# Reshaping a nanobody against a Vibrio MarR regulator

The starting design is a nanobody that sits against helices and a neighbouring strand and loop of a MarR family winged helix-turn-helix regulator from Vibrio.

Target: MNARQLRHYSRQAVRFLGMLDKQCGDVALTPVQAHALGEIQLQPSTINQLAQQLNVDKSNASRTVTGLIKLGLVESIENPKDKRSQLVAITEQGQQALSQLDQQQNHFFEQLLTQLDDSEQEQLKLGL

Starting nanobody: QVQLVESGGGLVQAGGSLRLSCAASGSIFSILLQGWYRQAPGKQRELVAAIDDDGDIDYADSVKGRFTISRDNAKNTVYLQMNSLKPGDTAVYYCNLAIEDGDNLYAYWGQGTQVTVSS

Predicted starting complex, target first:
Amino acid sequence: MNARQLRHYSRQAVRFLGMLDKQCGDVALTPVQAHALGEIQLQPSTINQLAQQLNVDKSNASRTVTGLIKLGLVESIENPKDKRSQLVAITEQGQQALSQLDQQQNHFFEQLLTQLDDSEQEQLKLGL
Amino acid sequence: QVQLVESGGGLVQAGGSLRLSCAASGSIFSILLQGWYRQAPGKQRELVAAIDDDGDIDYADSVKGRFTISRDNAKNTVYLQMNSLKPGDTAVYYCNLAIEDGDNLYAYWGQGTQVTVSS
């Protein structure tokens, strides 16, 4: 994969991810919400940890999580290491929403990978 | 640290009305979200109505025009006025409160109140 190809596919990925919240017409996740949901699925997280993972300020992280709570996709739980702090954890409904989003994104990236031969795909996997 | 108590549920005939209340007690700090959710037997809990800290209100499509969410911040209470009730509105209704205290976000749920709409 050359630099021109990487730039091309990066632009396509940005456009695709930016369009996801408009395709369903109902309740759709913004890119920040989808990213947050993925991070929370990997591990329950504090608001500060999410702000760092999302590269946003604390206020934006709180607003993002509040939107996910409103959608029923995440919940707060007591931090087992510190009873006075809270973690944001994914719900069963959140897991289902993330699985559906992953299927849409996998379809896009599968089409992107058709631009690579077997050797190029193997090098991409090793570099990840 | 915060407790939510729903009230106002019950049995009502189709076309009737009910008003649910959710009173919050305890240490109530910056309110981010107040909402009503419902769960029918064998179904997932779904959003009915919510108010955020900007005052923006969201309703489920199935209740728009029939239900109205409101709040009385002096009493730490949120209400759901349910008009033109249908048998499909039968569910346990839960109140939800999300608050922020420093770096922590807390989401609380009530125990639920049964609403039954008979034909």

Numbering is sequential along each chain, not by an antibody scheme. CDR3 makes most of the contacts, from target Lys58 to Gln86, while CDR1, CDR2 and the framework gather around target Lys70. All structures are computed, and each substitution's effect is inferred from the predicted interface rather than measured. Each mutant is compared with the template, the best design so far.

## 1. Asp58→Gln and Ala107→Met

CDR2's Asp58 forms a salt bridge with target Lys70, and CDR3's Ala107 hydrogen-bonds through its backbone to target Ser76. If we introduce both substitutions, should we expect improvement?

No, expect a decline. Gln58 only rests against Lys70, although binder Asp52 picks up a salt bridge there. Met107 lies against Ser76, and its backbone bonds to target Gln86 instead. Losing the original charge pair may matter, but the substitutions' effects cannot be separated.

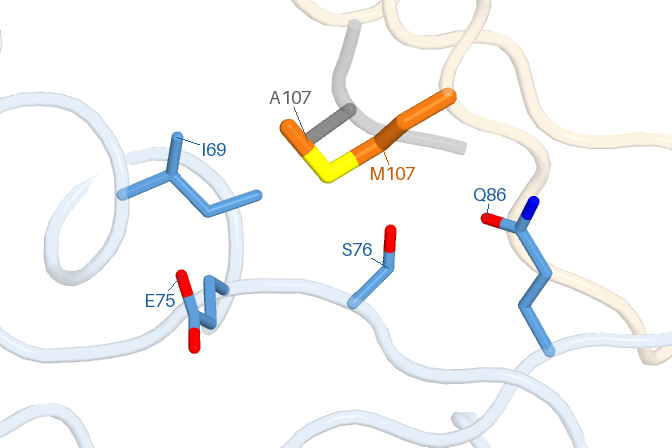
Ala107→Met near target Ser76 and Gln86, with the old side chain gray, the new one orange and target residues blue. Only one of the repeated predictions is pictured each time, with dashes for its possible hydrogen bonds; the description keeps to bonds found in a majority of the models.

## 2. Ala50→Gly and Asn104→Leu

CDR2's Ala50 touches target Lys70. CDR3's Asn104 hydrogen-bonds to the target backbone at Arg84 and Gln86. With only these differences, does predicted binding stay the same?

No, it falls sharply, and the mutant cannot be placed reliably. Leucine's side chain cannot form hydrogen bonds and glycine removes a methyl contact; either could be responsible.

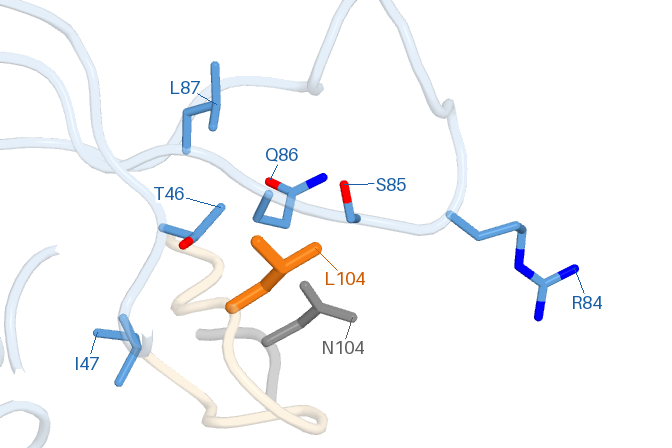
Asn104→Leu, overlaid on the template's pose, near target Arg84, Ser85 and Gln86.

## 3. Leu33→Asp

Leu33 in CDR1 rests against target Thr66 and Lys70. How does modelled binding shift, if at all, with aspartate here?

It shifts far downward, leaving no dependable pose. Despite the nearby lysine, this spot probably needs nonpolar contact, and partly burying a carboxylate is costly.

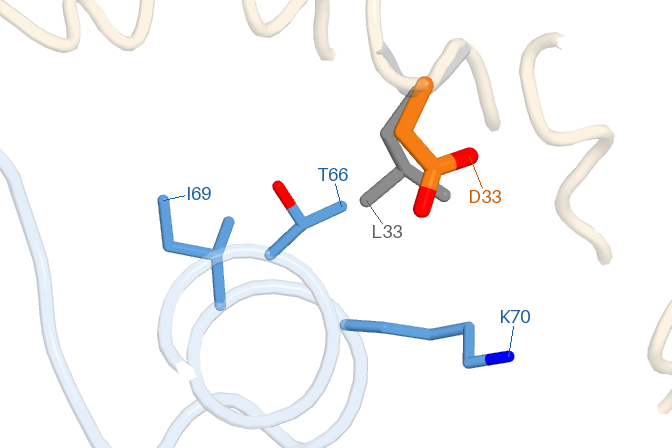
Leu33→Asp, overlaid on the template's pose, near target Thr66, Ile69 and Lys70.

## 4. Asn104→Thr and Tyr106→Gln

Both original CDR3 residues hydrogen-bond to the backbone of target Arg84 and lean on target Gln86. Does this pair affect predicted binding?

It seems to: binding weakens greatly, and the placement becomes uncertain. Both replacements are polar, so shape and reach may matter beyond polarity.

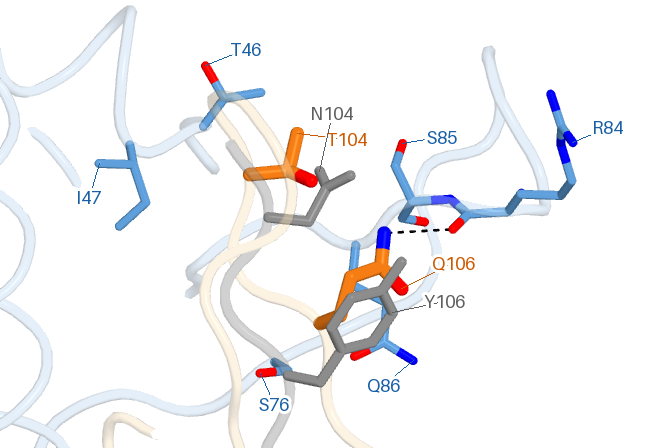
Asn104→Thr and Tyr106→Gln near target Arg84, Ser85 and Gln86.

## 5. Tyr106→Leu

Here Tyr106 alone changes, at its contact with target Arg84 and Gln86. Should we expect leucine to improve the binder?

No, expect a steep decline, with no convincing complex. Since the glutamine mutant also declines, the aromatic ring, perhaps with its hydroxyl, seems to suit this surface.

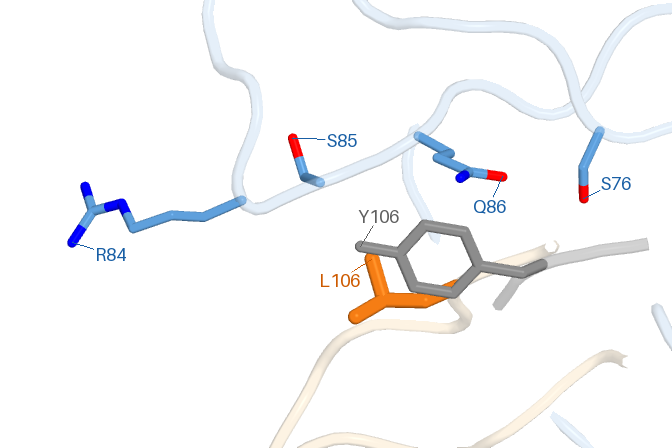
Tyr106→Leu near target Ser76, Arg84 and Gln86.

## 6. Gly102→His and Asn104→Ser

CDR3's Gly102 hydrogen-bonds through its backbone to target Lys58, while Asn104 holds the target's Arg84–Gln86 stretch. Does computed binding stay the same with this pair?

No, it drops heavily, and no trustworthy pose emerges. Histidine may strain the loop, or serine may be too short to replace asparagine's bonds.

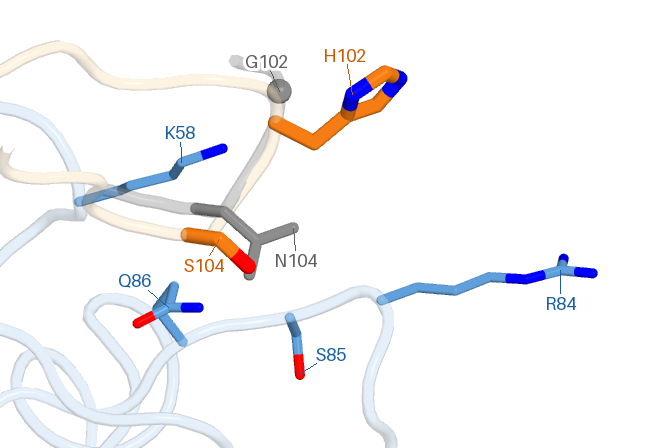
Gly102→His and Asn104→Ser near target Lys58, Arg84 and Gln86.

## 7. Leu32→Phe and Asp58→Asn

CDR1's Leu32 grazes target Thr66, and binder Asp58 pairs with target Lys70. Which way, if any, does predicted binding shift?

It shifts steeply downward, and the docking is unresolved. Asparagine keeps aspartate's shape without its charge, a plausible cost, though the bulkier phenylalanine could also contribute.

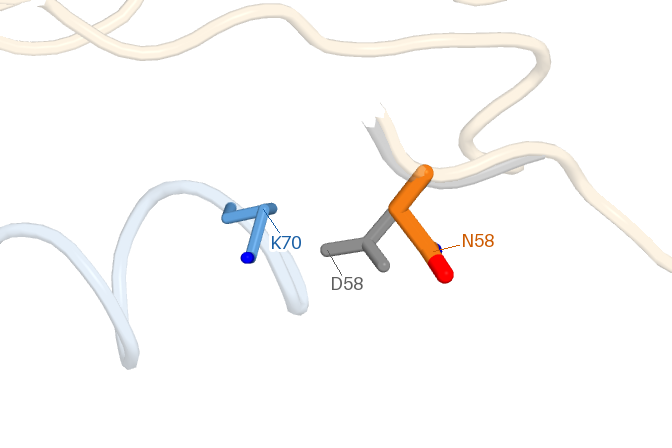
Asp58→Asn, overlaid on the template's pose, near target Lys70.

## 8. Gln34→Met and Asp52→Trp

Neither Gln34 in CDR1 nor Asp52 in CDR2 contacts the target consistently. Does replacing them affect modelled binding?

It seems to: binding improves, and this mutant becomes the template. Trp52 lies across target Arg63, Thr66 and Gly67, and binder Asp53 gains a salt bridge to Arg63. The backbone bond to target Ser76 passes from binder Ala107 to Leu105.

Glycine leaves an open patch on a helix that a broad ring can cover, which may explain the gain. Met34 makes no lasting target contact, but an indirect contribution remains possible.

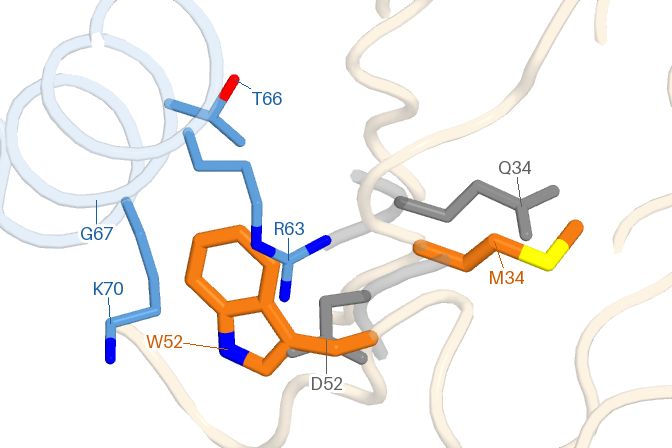
Gln34→Met and Asp52→Trp, with target Arg63, Thr66, Gly67 and Lys70.

## 9. Gly102→Asp

In the new template, binder Gly102 only brushes target Lys58. Should we expect improvement from aspartate?

No, expect a large decline and an uncertain pose. So slight a contact does not explain this. Taken with the histidine mutant, it suggests the loop needs glycine's backbone freedom.

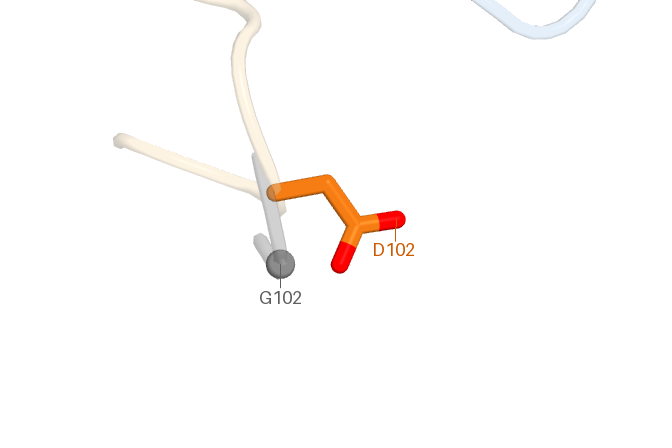
Gly102→Asp, overlaid on the template's pose, with no target residue close enough to draw.

## 10. Asp103→Gly

CDR3's Asp103 hydrogen-bonds to target Asn48 and forms a salt bridge with target Lys58. If glycine is the only difference, is predicted binding unchanged?

No, it decreases greatly, and the nanobody has no clear placement. Removing the carboxylate probably releases an anchor for the loop.

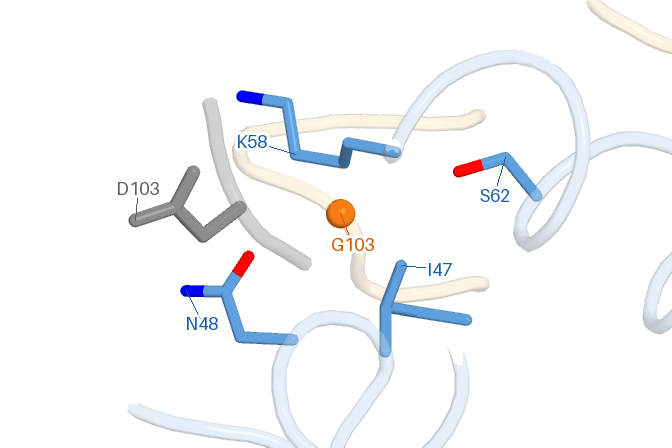
Asp103→Gly, overlaid on the template's pose, near target Asn48 and Lys58.

## 11. Asp53→Met and Asp58→Asn

These CDR2 aspartates pair with target Arg63 and Lys70, respectively. How does computed binding respond to the substitutions?

It shifts far downward, without a credible pose. Neutralizing both likely spoils the charge match to this basic helix, though each one's share is unknown.

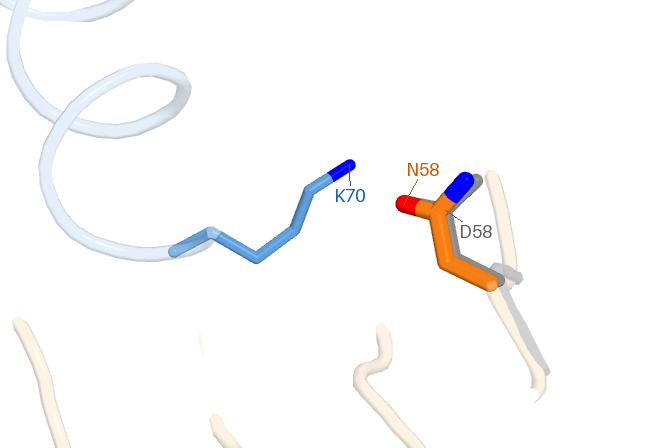
Asp58→Asn, overlaid on the template's pose, beside target Lys70.

## 12. Leu33→Tyr and Asp54→Gly

Binder Leu33 meets target Thr66 and Lys70, while CDR2's Asp54 forms a salt bridge with target Arg63. Does this pair affect predicted binding?

It seems to: binding weakens severely, and the arrangement is left in doubt. Tyrosine may be too large for leucine's place, or the missing charge may be the cause.

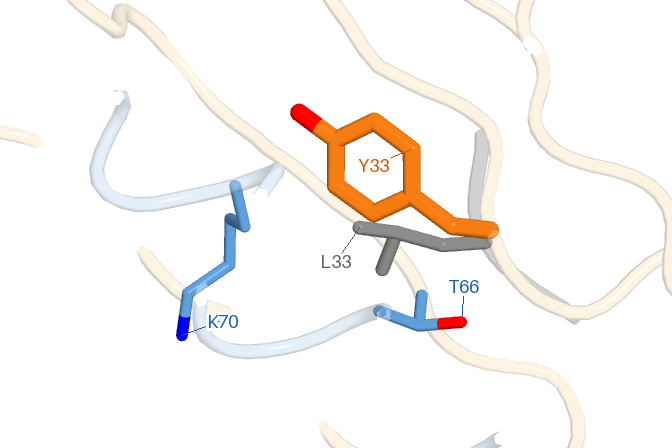
Leu33→Tyr, overlaid on the template's pose, near target Thr66 and Lys70.

## 13. Leu105→Tyr

CDR3's Leu105 nestles among target Ile47, Val65, Thr66 and Ile69. Should we expect tyrosine to improve the binder?

No, expect a major decline, with no reliable docking. This largely nonpolar hollow probably fits a branched aliphatic side chain better than a long, rigid ring with a polar tip.

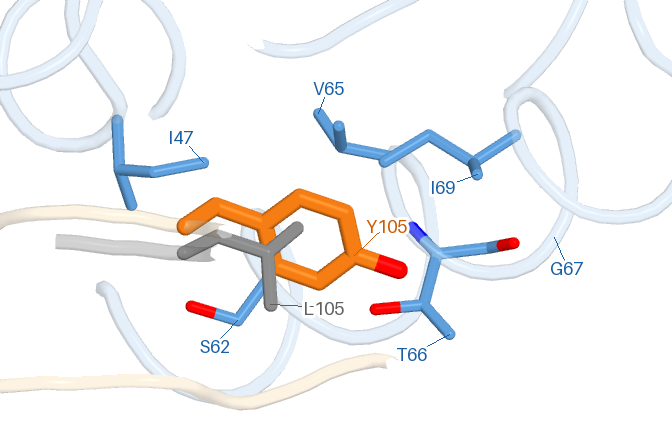
Leu105→Tyr, overlaid on the template's pose, near target Ile47, Val65 and Ile69.

## 14. Ala98→Val

Ala98 in CDR3 just reaches target Thr66. With valine as the only difference, does modelled binding stay the same?

No, it increases, and this mutant becomes the template. Val98 fits against target Thr66 and Ile69, while binder Leu105 trades its contact with Ile69 for one with target Ser62. The added methyl groups likely fill a small gap against the helix.

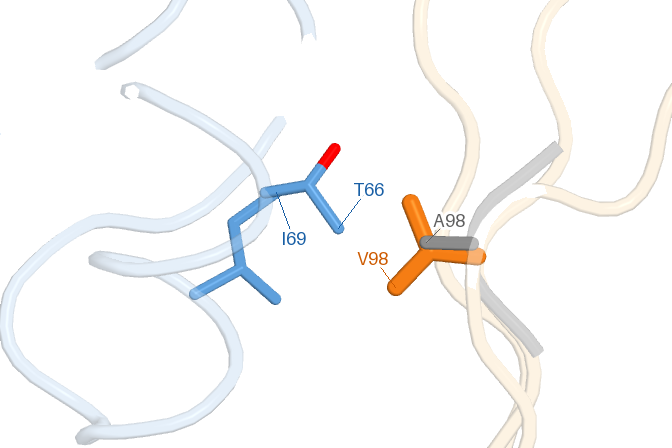
Ala98→Val near target Thr66 and Ile69.

## 15. Asp103→Glu and Leu105→Tyr

Binder Asp103 engages target Asn48 and Lys58, and Leu105 now touches target Ile47, Ser62 and Val65. Does predicted binding shift with this pair?

It shifts sharply downward, and no firm pose is found. Tyr105 alone causes a similar fall on the previous template, so this says little about the longer acid at 103.

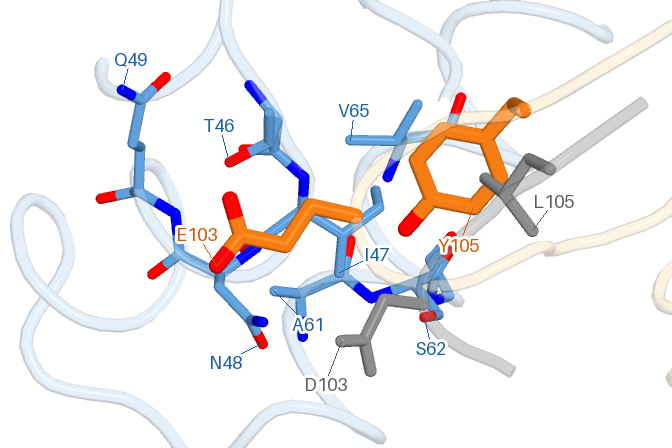
Asp103→Glu and Leu105→Tyr, overlaid on the template's pose, near target Ile47, Asn48, Ser62 and Val65.

## 16. Val98→Tyr

Binder Val98 sits against target Thr66 and Ile69. Does tyrosine here affect computed binding?

It seems to: binding weakens greatly, and the complex is poorly defined. Alanine apparently underfills this space and tyrosine overfills it, with valine a closer fit.

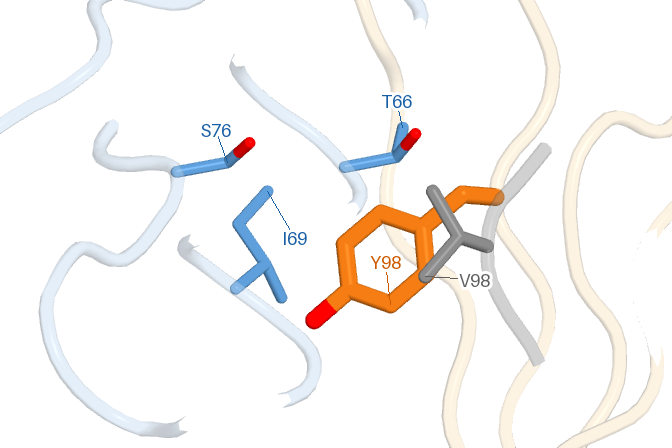
Val98→Tyr near target Thr66, Ile69 and Ser76.

## 17. Ala50→Gln and Asp58→Glu

Binder Ala50 touches target Lys70, and Asp58 pairs with its charge. Should we expect these substitutions to help?

No, expect a steep decline, with no settled placement. The negative charge is retained, so crowding by glutamine or the extra length of glutamate may be responsible.

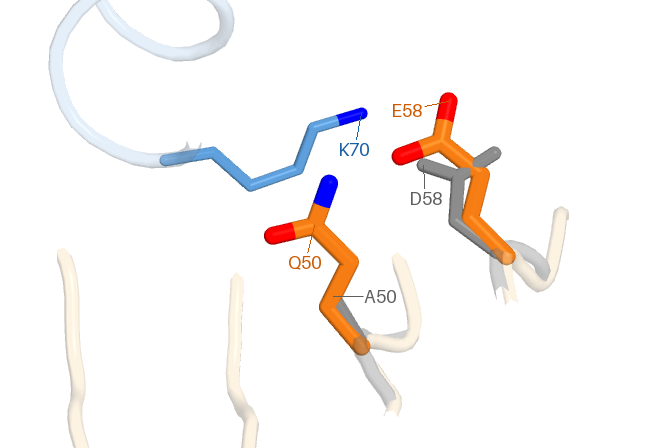
Ala50→Gln and Asp58→Glu, overlaid on the template's pose, near target Lys70.

## The resulting design

The best design is mutant 14, carrying Gln34→Met, Asp52→Trp and Ala98→Val. Its modelled interface is confident, and it is predicted to bind far better than the start.

Final nanobody: QVQLVESGGGLVQAGGSLRLSCAASGSIFSILLMGWYRQAPGKQRELVAAIWDDGDIDYADSVKGRFTISRDNAKNTVYLQMNSLKPGDTAVYYCNLVIEDGDNLYAYWGQGTQVTVSS

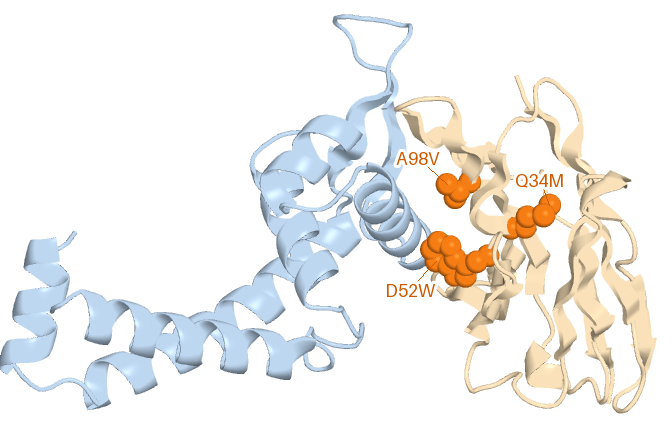
The whole final complex, with the target pale blue, the nanobody pale orange and side chains that differ from the start as orange spheres.

## What this target wants

The predictions favor closely fitted nonpolar side chains along the target helix from Ser62 to Lys70. On the binder, that means Leu33 against Thr66 and Lys70, Val98 against Thr66 and Ile69, and Leu105 against Ile47 and Val65. A broad ring at binder position 52, over target Gly67, also looks favorable, though it is only tested alongside Met34.

Around this core they favor acids facing the target's basic residues: binder Asp103 for Lys58, Asp53 for Arg63 and Asp58 for Lys70. CDR3 fares best with a flexible Gly102, and with Asn104 and Tyr106 against the target's Arg84–Gln86 stretch. The evidence for Asp53, Asp58 and Asn104 comes only from paired substitutions.

The predictions argue against aspartate at binder positions 33 and 102, tyrosine in the snug spaces at 98 and 105, and removing the carboxylate at 103 or the ring at 106.